# Edits to a minibinder against a Deinococcus GCN5-related N-acetyltransferase

The target was a GCN5-related N-acetyltransferase from Deinococcus.

Target sequence: MTDANVSIRLANDTDRDTVIRVFHDAGLDTDAALAEGTTYWVMERGGQAIGAIGLEHGDGASLLRGAAVVPQARQGGLGRRLVMSAINYAQGRGDRAIYMFSKGGDWGSFGFTQVPLAVVMGDIPDAPQIQAYRAKGERPGGTTWMRQLG

Starting binder sequence: MEFMIERLASLIRALEEMRGKIRKEEIVEDLKEFFYYYKYLDIPIDFDEVRRAVRREGFEREVAEAFEEAVDALEQ

The predicted pose of the binder on its target:
């Protein structure tokens, strides 16, 4: 069911610059994207990185961070594959929930429901994006979504 | 209720750290939204137990007052 030329793999230490470049090419402002305690995936086509997604880890729940496919490689379903890779990983860890912030789209068909930011703050207060909000007082953009996993 | 109370305490600690960065009205609103979420899910809330748990934590006056305001608004 997936494009046979496209694969997704966990990023390792040598992928740091590649992940940053993918986010930049996709138009994401992600200078702090590679926070410690964050897991990343790289989507490749023919050995070339064309997409990436990150997942921040809290205690028993996770928070998505950045999801991008470079413009010249975009086709239907690739972004969804990235998100599902992160969800499957969080489920495999035994997480109760996975959260995300999104400015667009209806994530209900993917099992997400809208929740208040306060719920995420209470559940995973030490996730890097929440720590940044705590430090600066600047609310994350977009709508907050949650998918129960456990 | 124990899960909710644990998360509430974490939320209030975070809001307490944010004093001076956000207004008291924002603190009250965040607390209301937290409780509203659980009420919306039809999860029963024992506000007497919640008040006792929060008082044991000894939060600072401004945040403790915001908590009481939020609970008073929702205890109907």
């Amino acid at each position: 069911m997936t494009d046979a030329n496209v694969s997704i793999r966990l990023a390792n230490d040598t992928d740091r610059d590649t992940v940053i470049r993918v986010f930049h090419d996709a138009g994401l402002d992600t200078d702090a994207a590679l926070a410690e305690g964050t897991t990343y995936w790289v989507m490749e086509r023919g050995g070339q990185a064309i997409g990436a997604i990150g997942l921040e880890h809290g205690d028993g729940a996770s928070l998505l961070r950045g999801a991008a496919v470079v413009p010249q490689a975009r086709q239907g379903g690739l972004g969804r594959r990235l998100v599902m890779s992160a969800i499957n990983y969080a489920q495999g860890r035994g997480d109760r929930a996975i959260y995300m912030f999104s400015k667009g789209g209806d994530w209900g068909s993917f099992g997400f429901t809208q929740v208040p930011l306060a719920v995420v703050m209470g559940d995973i207060p030490d996730a890097p994006q929440i720590q940044a909000y705590r430090a600066k007082g600047e609310r994350p953009g977009g709508t907050t979504w949650m998918r129960q996993l456990g | 209720m124990e899960f909710m109370i644990e998360r509430l305490a974490s939320l209030i600690r975070a809001l307490e750290e944010m004093r001076g960065k956000i207004r008291k009205e924002e603190i009250v609103e965040d607390l209301k939204e937290f409780f509203y979420y659980y009420k919306y899910l039809d999860i029963p809330i024992d506000f007497d137990e919640v008040r006792r748990a929060v008082r044991r934590e000894g939060f600072e006056r401004e945040v403790a007052e915001a908590f009481e305001e939020a609970v008073d608004a929702l205890e109907q």

All structures and binding outcomes described here were computed rather than measured.

1. Introducing glutamine in place of Leu11 sharply lowered the binder's predicted affinity relative to the starting design, which remained the incumbent. Leu11, in the binder's first helix, had rested against Ala118 and Met121 of the target. The variant could not be placed on the target with confidence, so its contacts were unknown. Glutamine is similar to leucine in size but ends in a polar amide, which probably suited this nonpolar patch poorly.

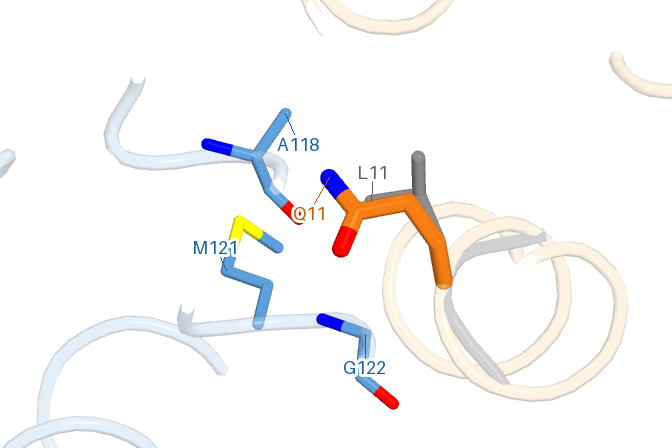
Glutamine (new side chain, orange) in place of Leu11 (old side chain, gray), overlaid on the incumbent's pose, with target Ala118, Met121 and Gly122 in blue. Here and below, any dashes link polar atoms that lie close in one sampled model; a bond that most other predictions lack is treated as absent in the text.

2. With serine in place of Arg7 and leucine in place of Ser10, binding was expected to be severely compromised. Both original residues lay in the first helix against target Gly122, and Arg7 also formed a salt bridge with target Asp123. No reliable arrangement of the complex emerged. Losing the salt bridge was a plausible cause, although the effects of the two edits could not be separated, and neither was kept.

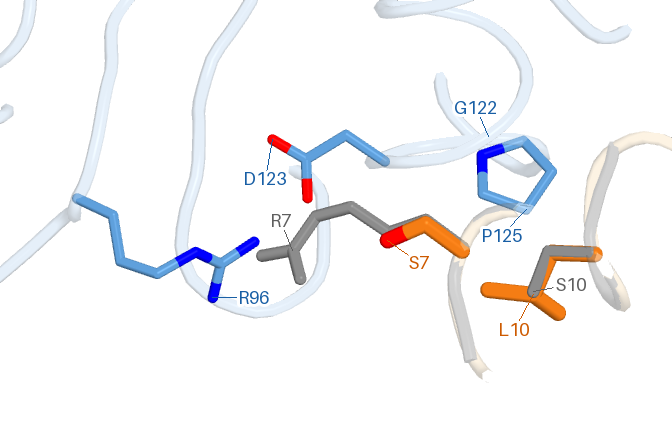
Serine in place of Arg7 and leucine in place of Ser10, overlaid on the incumbent's pose, with target Arg96, Gly122, Asp123 and Pro125.

3. Predicted affinity after putting serine in place of Ala14 and arginine in place of Lys21 was greatly reduced. Ala14, in the first helix, had touched target Arg134, while Lys21, in the following loop, had met target Ala135 and Lys136. The variant's position on the target was uncertain, and it was dropped. Serine may have made a packing site too polar, or arginine's broader tip may have fitted poorly despite keeping the positive charge.

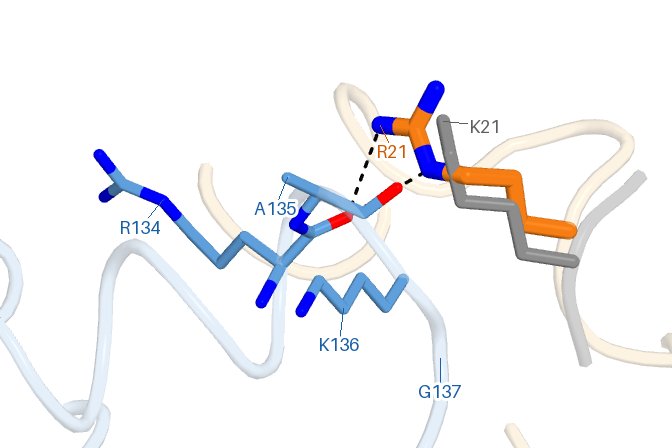
Arginine in place of Lys21, with target Arg134, Ala135, Lys136 and Gly137.

4. With leucine in place of Lys21 and alanine in place of Asp30, the modelled interface became much weaker. Asp30, in the binder's second helix, had formed a salt bridge with target Arg139, which alanine cannot do. Leucine meanwhile removed a charge from the loop beside target Ala135 and Lys136. Either change could have been responsible, and there was no dependable model of the complex to inspect. The incumbent stood.

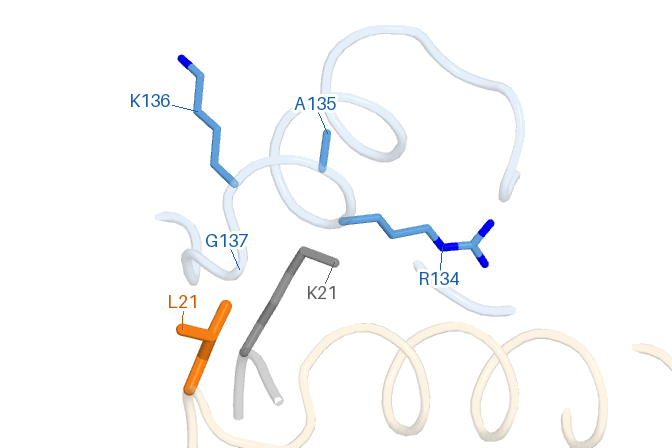
Leucine in place of Lys21, with target Arg134, Ala135, Lys136 and Gly137.

5. Introducing tryptophan in place of Tyr37 lowered the computed affinity by a wide margin, and the edit was discarded. From the second helix, Tyr37 had lain against Val115, Pro116 and Val119 of the target. Tryptophan is also aromatic, so its larger fused rings may have been the wrong shape for this nonpolar surface. The variant's placement was too uncertain to confirm a clash.

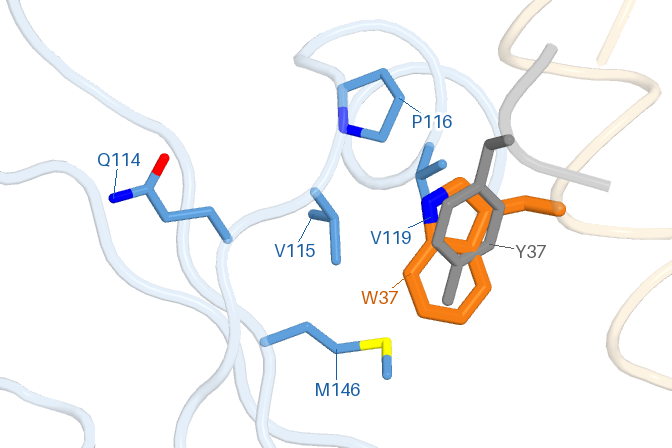
Tryptophan in place of Tyr37, with target Gln114, Val115, Pro116, Val119 and Met146.

6. With arginine in place of Ile22 and asparagine in place of Asp30, binding was predicted to suffer badly. Ile22, in the binder's loop, had touched target Gly137, and arginine put a long, charged side chain there. Asparagine kept the shape of Asp30 but lacked the charge that had paired with target Arg139. Together the edits made the binder more positive near a basic stretch of the target, a possible reason why no convincing complex resulted. Neither was carried forward.

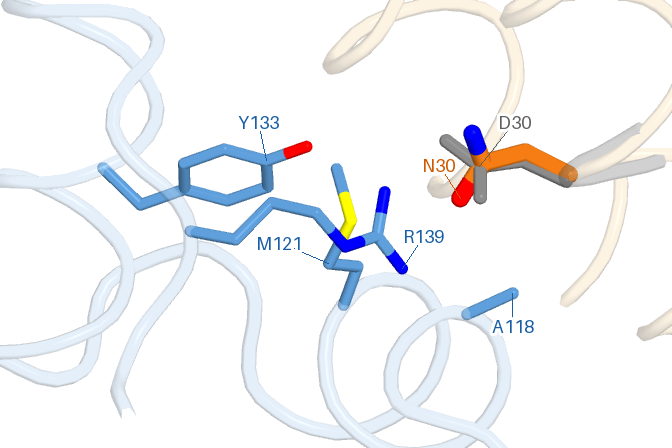
Asparagine in place of Asp30, overlaid on the incumbent's pose, with target Ala118, Met121, Tyr133 and Arg139.

7. Computed affinity with glutamate in place of Asp30 was far lower, so the starting design remained the incumbent. Glutamate retained the charge used in the salt bridge to target Arg139 and added only a methylene group, yet the variant found no well-defined position on the target. Negative charge at this site was evidently not sufficient, and the reach and shape of the side chain probably mattered too.

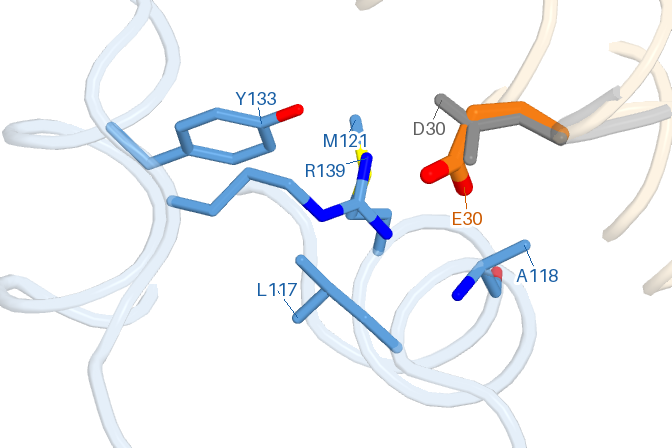
Glutamate in place of Asp30, overlaid on the incumbent's pose, with target Leu117, Ala118, Met121, Tyr133 and Arg139.

8. With valine in place of Ala14, the predicted interface became stronger, and this variant became the incumbent. Valine touched target Arg134 as alanine had, and elsewhere binder Glu26 gained a salt bridge with target Arg139. The extra methyl groups may have filled the space beside Arg134 more snugly, since arginine's long stem offers nonpolar surface. The new salt bridge may also have contributed.

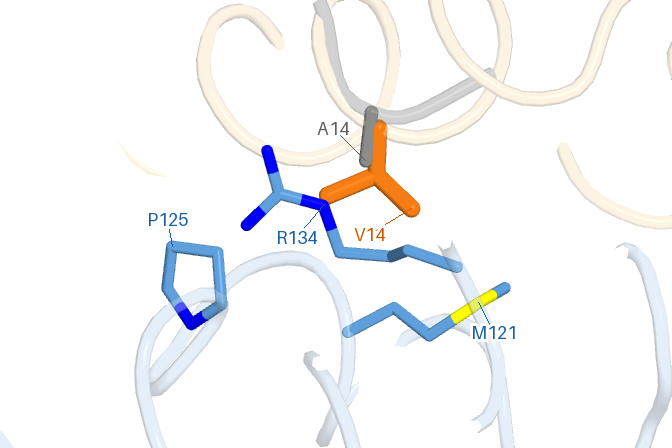
Valine in place of Ala14, with target Met121, Pro125 and Arg134.

9. Introducing tyrosine in place of Asp30 raised the predicted affinity, and the edit was carried forward with Val14. The salt bridges from binder Asp30 and Glu26 to target Arg139 both disappeared. In exchange, Tyr30 settled against target Leu117, Ala118, Met121 and Tyr133 and formed a hydrogen bond to Tyr133. Covering this largely nonpolar patch apparently outweighed the lost charge pairs. The alanine, asparagine and glutamate tried earlier, before Val14 was present, had offered no comparable ring.

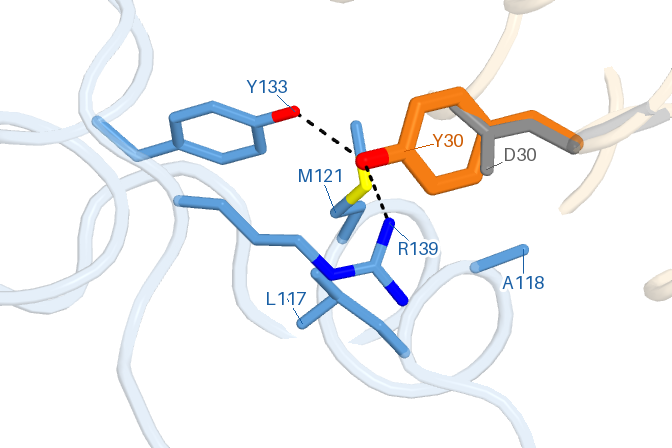
Tyrosine in place of Asp30, with target Leu117, Ala118, Met121, Tyr133 and Arg139.

10. With leucine in place of Lys21 and valine in place of Tyr37, binding was expected to be heavily impaired, and both edits were dropped. In the incumbent, Lys21 touched target Ala135 and Gly137, while Tyr37 covered target Val115, Pro116 and Val119. The variant gave no trustworthy bound structure. Valine may have been too short to span the tyrosine's patch, but leucine at position 21 was never tried alone, so its share of the loss stayed unknown.

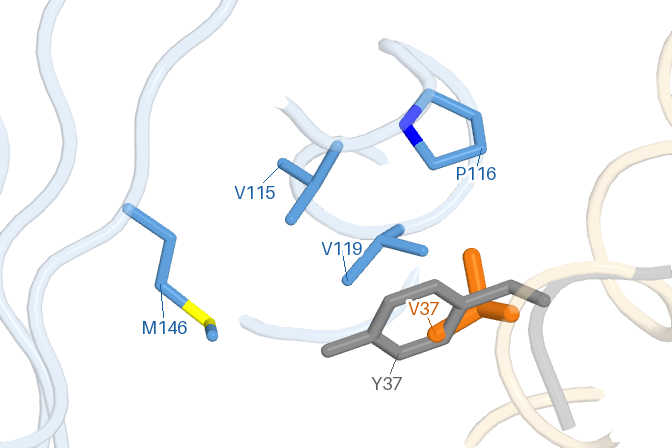
Valine in place of Tyr37, overlaid on the incumbent's pose, with target Val115, Pro116, Val119 and Met146.

11. Predicted affinity with tyrosine in place of Ser10 was essentially unchanged, and the incumbent was retained. In that design, Ser10 formed a hydrogen bond to the backbone of target Gly122. Tyrosine gave up this bond but still touched Gly122 and reached target Pro125, while binder Lys21 gained a hydrogen bond to the backbone of target Arg134. The gains and the loss seemed roughly to cancel.

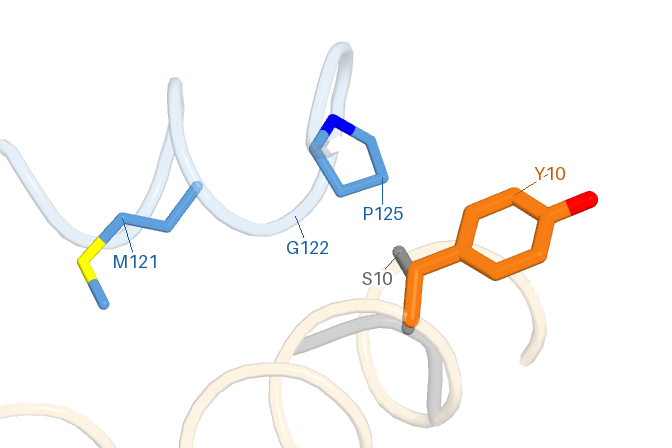
Tyrosine in place of Ser10, with target Met121, Gly122 and Pro125.

12. With methionine in place of Arg7, the modelled interface became far weaker, and the edit was rejected. The binder shifted on the target, and methionine touched target Asp123 without the salt bridge or the contact with target Gly122. Arg7 had also sat near the like charge of target Arg96, but any relief from that repulsion did not make up the loss. This suggested that the pairing with Asp123 helped hold the first helix in position.

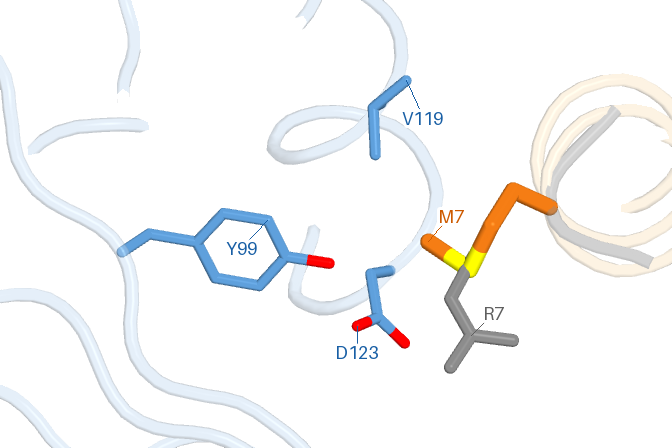
Methionine in place of Arg7, with the incumbent overlaid on the variant's pose and target Tyr99, Val119 and Asp123 drawn.

13. Introducing aspartate in place of Ser10 steeply lowered the expected affinity, so serine stayed. Its hydroxyl had been hydrogen-bonded to the backbone of target Gly122, whereas the variant's contacts could not be assigned with confidence. Tyrosine had been tolerated without that bond, which made charge a likelier explanation than size or the lost bond alone. A carboxylate would probably sit poorly near the backbone carbonyl of Gly122 and the neighbouring target Asp123.

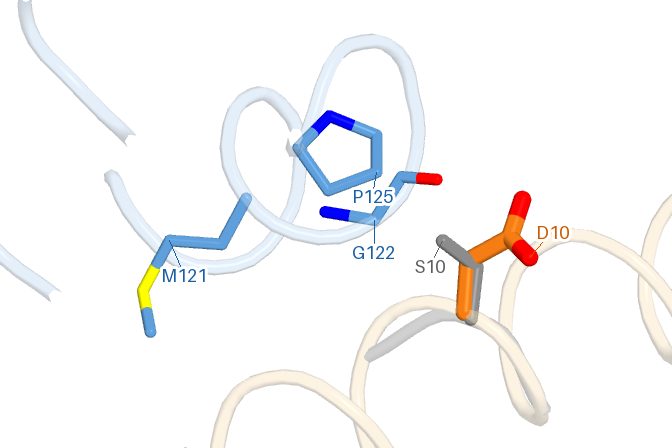
Aspartate in place of Ser10, overlaid on the incumbent's pose, with target Met121, Gly122 and Pro125.

14. With tyrosine in place of Arg7, binding was predicted to be much poorer, and the incumbent stood. No credible bound arrangement replaced the one in which arginine had met target Gly122 and Asp123. Like serine and methionine before it, tyrosine could not form a salt bridge to Asp123. Small, flexible and aromatic replacements had now all accompanied large losses, which pointed to a need for arginine's charge and reach.

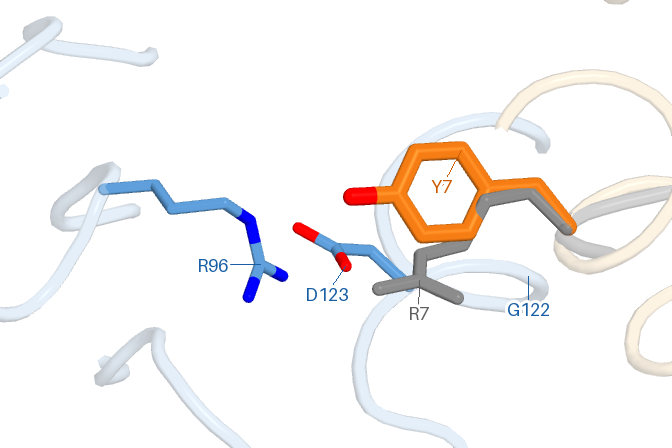
Tyrosine in place of Arg7, overlaid on the incumbent's pose, with target Arg96, Gly122 and Asp123.

15. Computed affinity after putting asparagine in place of Ser10 and aspartate in place of Glu17 was improved, and both edits joined the incumbent. Asn10 kept the hydrogen bond to the backbone of target Gly122 and also reached target Pro125, combining what serine and tyrosine had each offered. Further along the first helix, the shorter Asp17 preserved the packing and salt bridge with target Arg134. Binder Val14 gained contacts with target Met121 and Pro125, and binder Lys21 formed a hydrogen bond to the backbone of Arg134. The helix may have seated more closely, but neither edit could be credited alone.

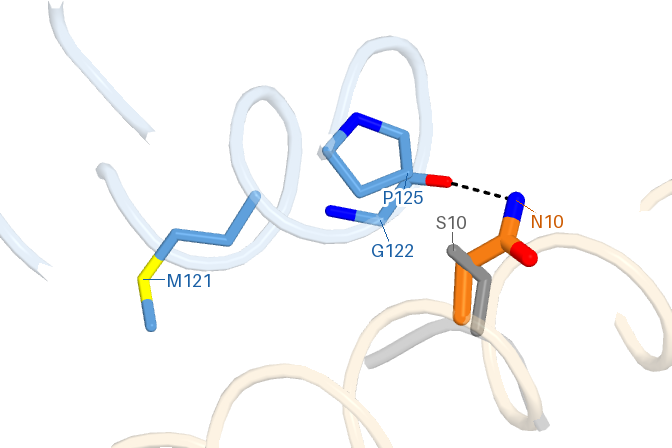
Asparagine in place of Ser10, with target Met121, Gly122 and Pro125.

16. With serine in place of Arg19, the predicted interface became neither clearly stronger nor weaker, and the edit was not kept. Neither residue made a lasting contact with the target from this position in the binder's loop. That probably explained why so large a change in size and charge mattered so little.

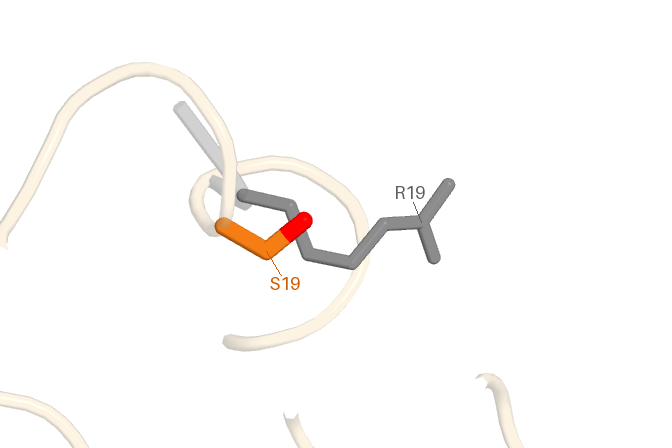
Serine in place of Arg19, with no target residue near enough to be drawn.

The best design overall was variant 15, with asparagine in place of Ser10, valine in place of Ala14, aspartate in place of Glu17 and tyrosine in place of Asp30. It was predicted to bind far better than the starting design, and its interface was modelled with confidence.

Final binder sequence: MEFMIERLANLIRVLEDMRGKIRKEEIVEYLKEFFYYYKYLDIPIDFDEVRRAVRREGFEREVAEAFEEAVDALEQ

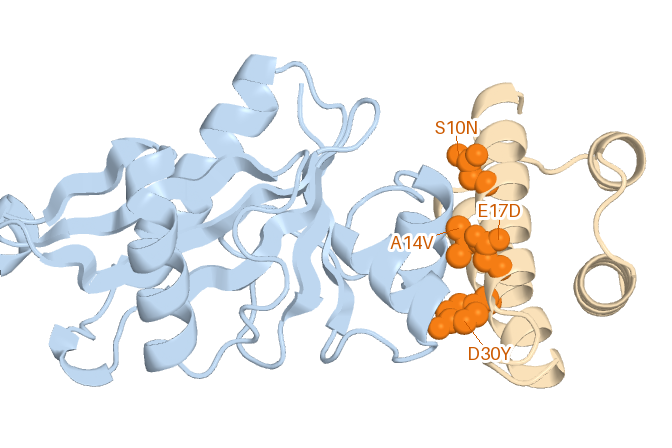
The whole final complex, with the target in pale blue, the binder in pale orange and the side chains that differ from the start as orange spheres.

Along the binder's first helix, the predictions favored arginine at position 7 to pair with target Asp123, and a neutral hydrogen-bonding residue such as asparagine at position 10 for the backbone of target Gly122. They favored nonpolar side chains at positions 11 and 14, with leucine against target Ala118 and Met121, and valine among target Met121, Pro125 and Arg134. Either acidic residue at position 17 paired with Arg134.

In the second helix, the predictions favored tyrosine at position 30, where it covered target Leu117, Ala118 and Met121 and, in the final design, formed hydrogen bonds to target Tyr133 and Arg139. They also favored keeping Tyr37 over target Val115, Pro116 and Val119.

The predictions argued against an uncharged residue at binder position 7, aspartate at 10, glutamine at 11, glutamate at 30 and tryptophan at 37. Binder Lys21 and Ile22 were changed only alongside other edits, always with large predicted losses, so leaving them in place was the cautious choice.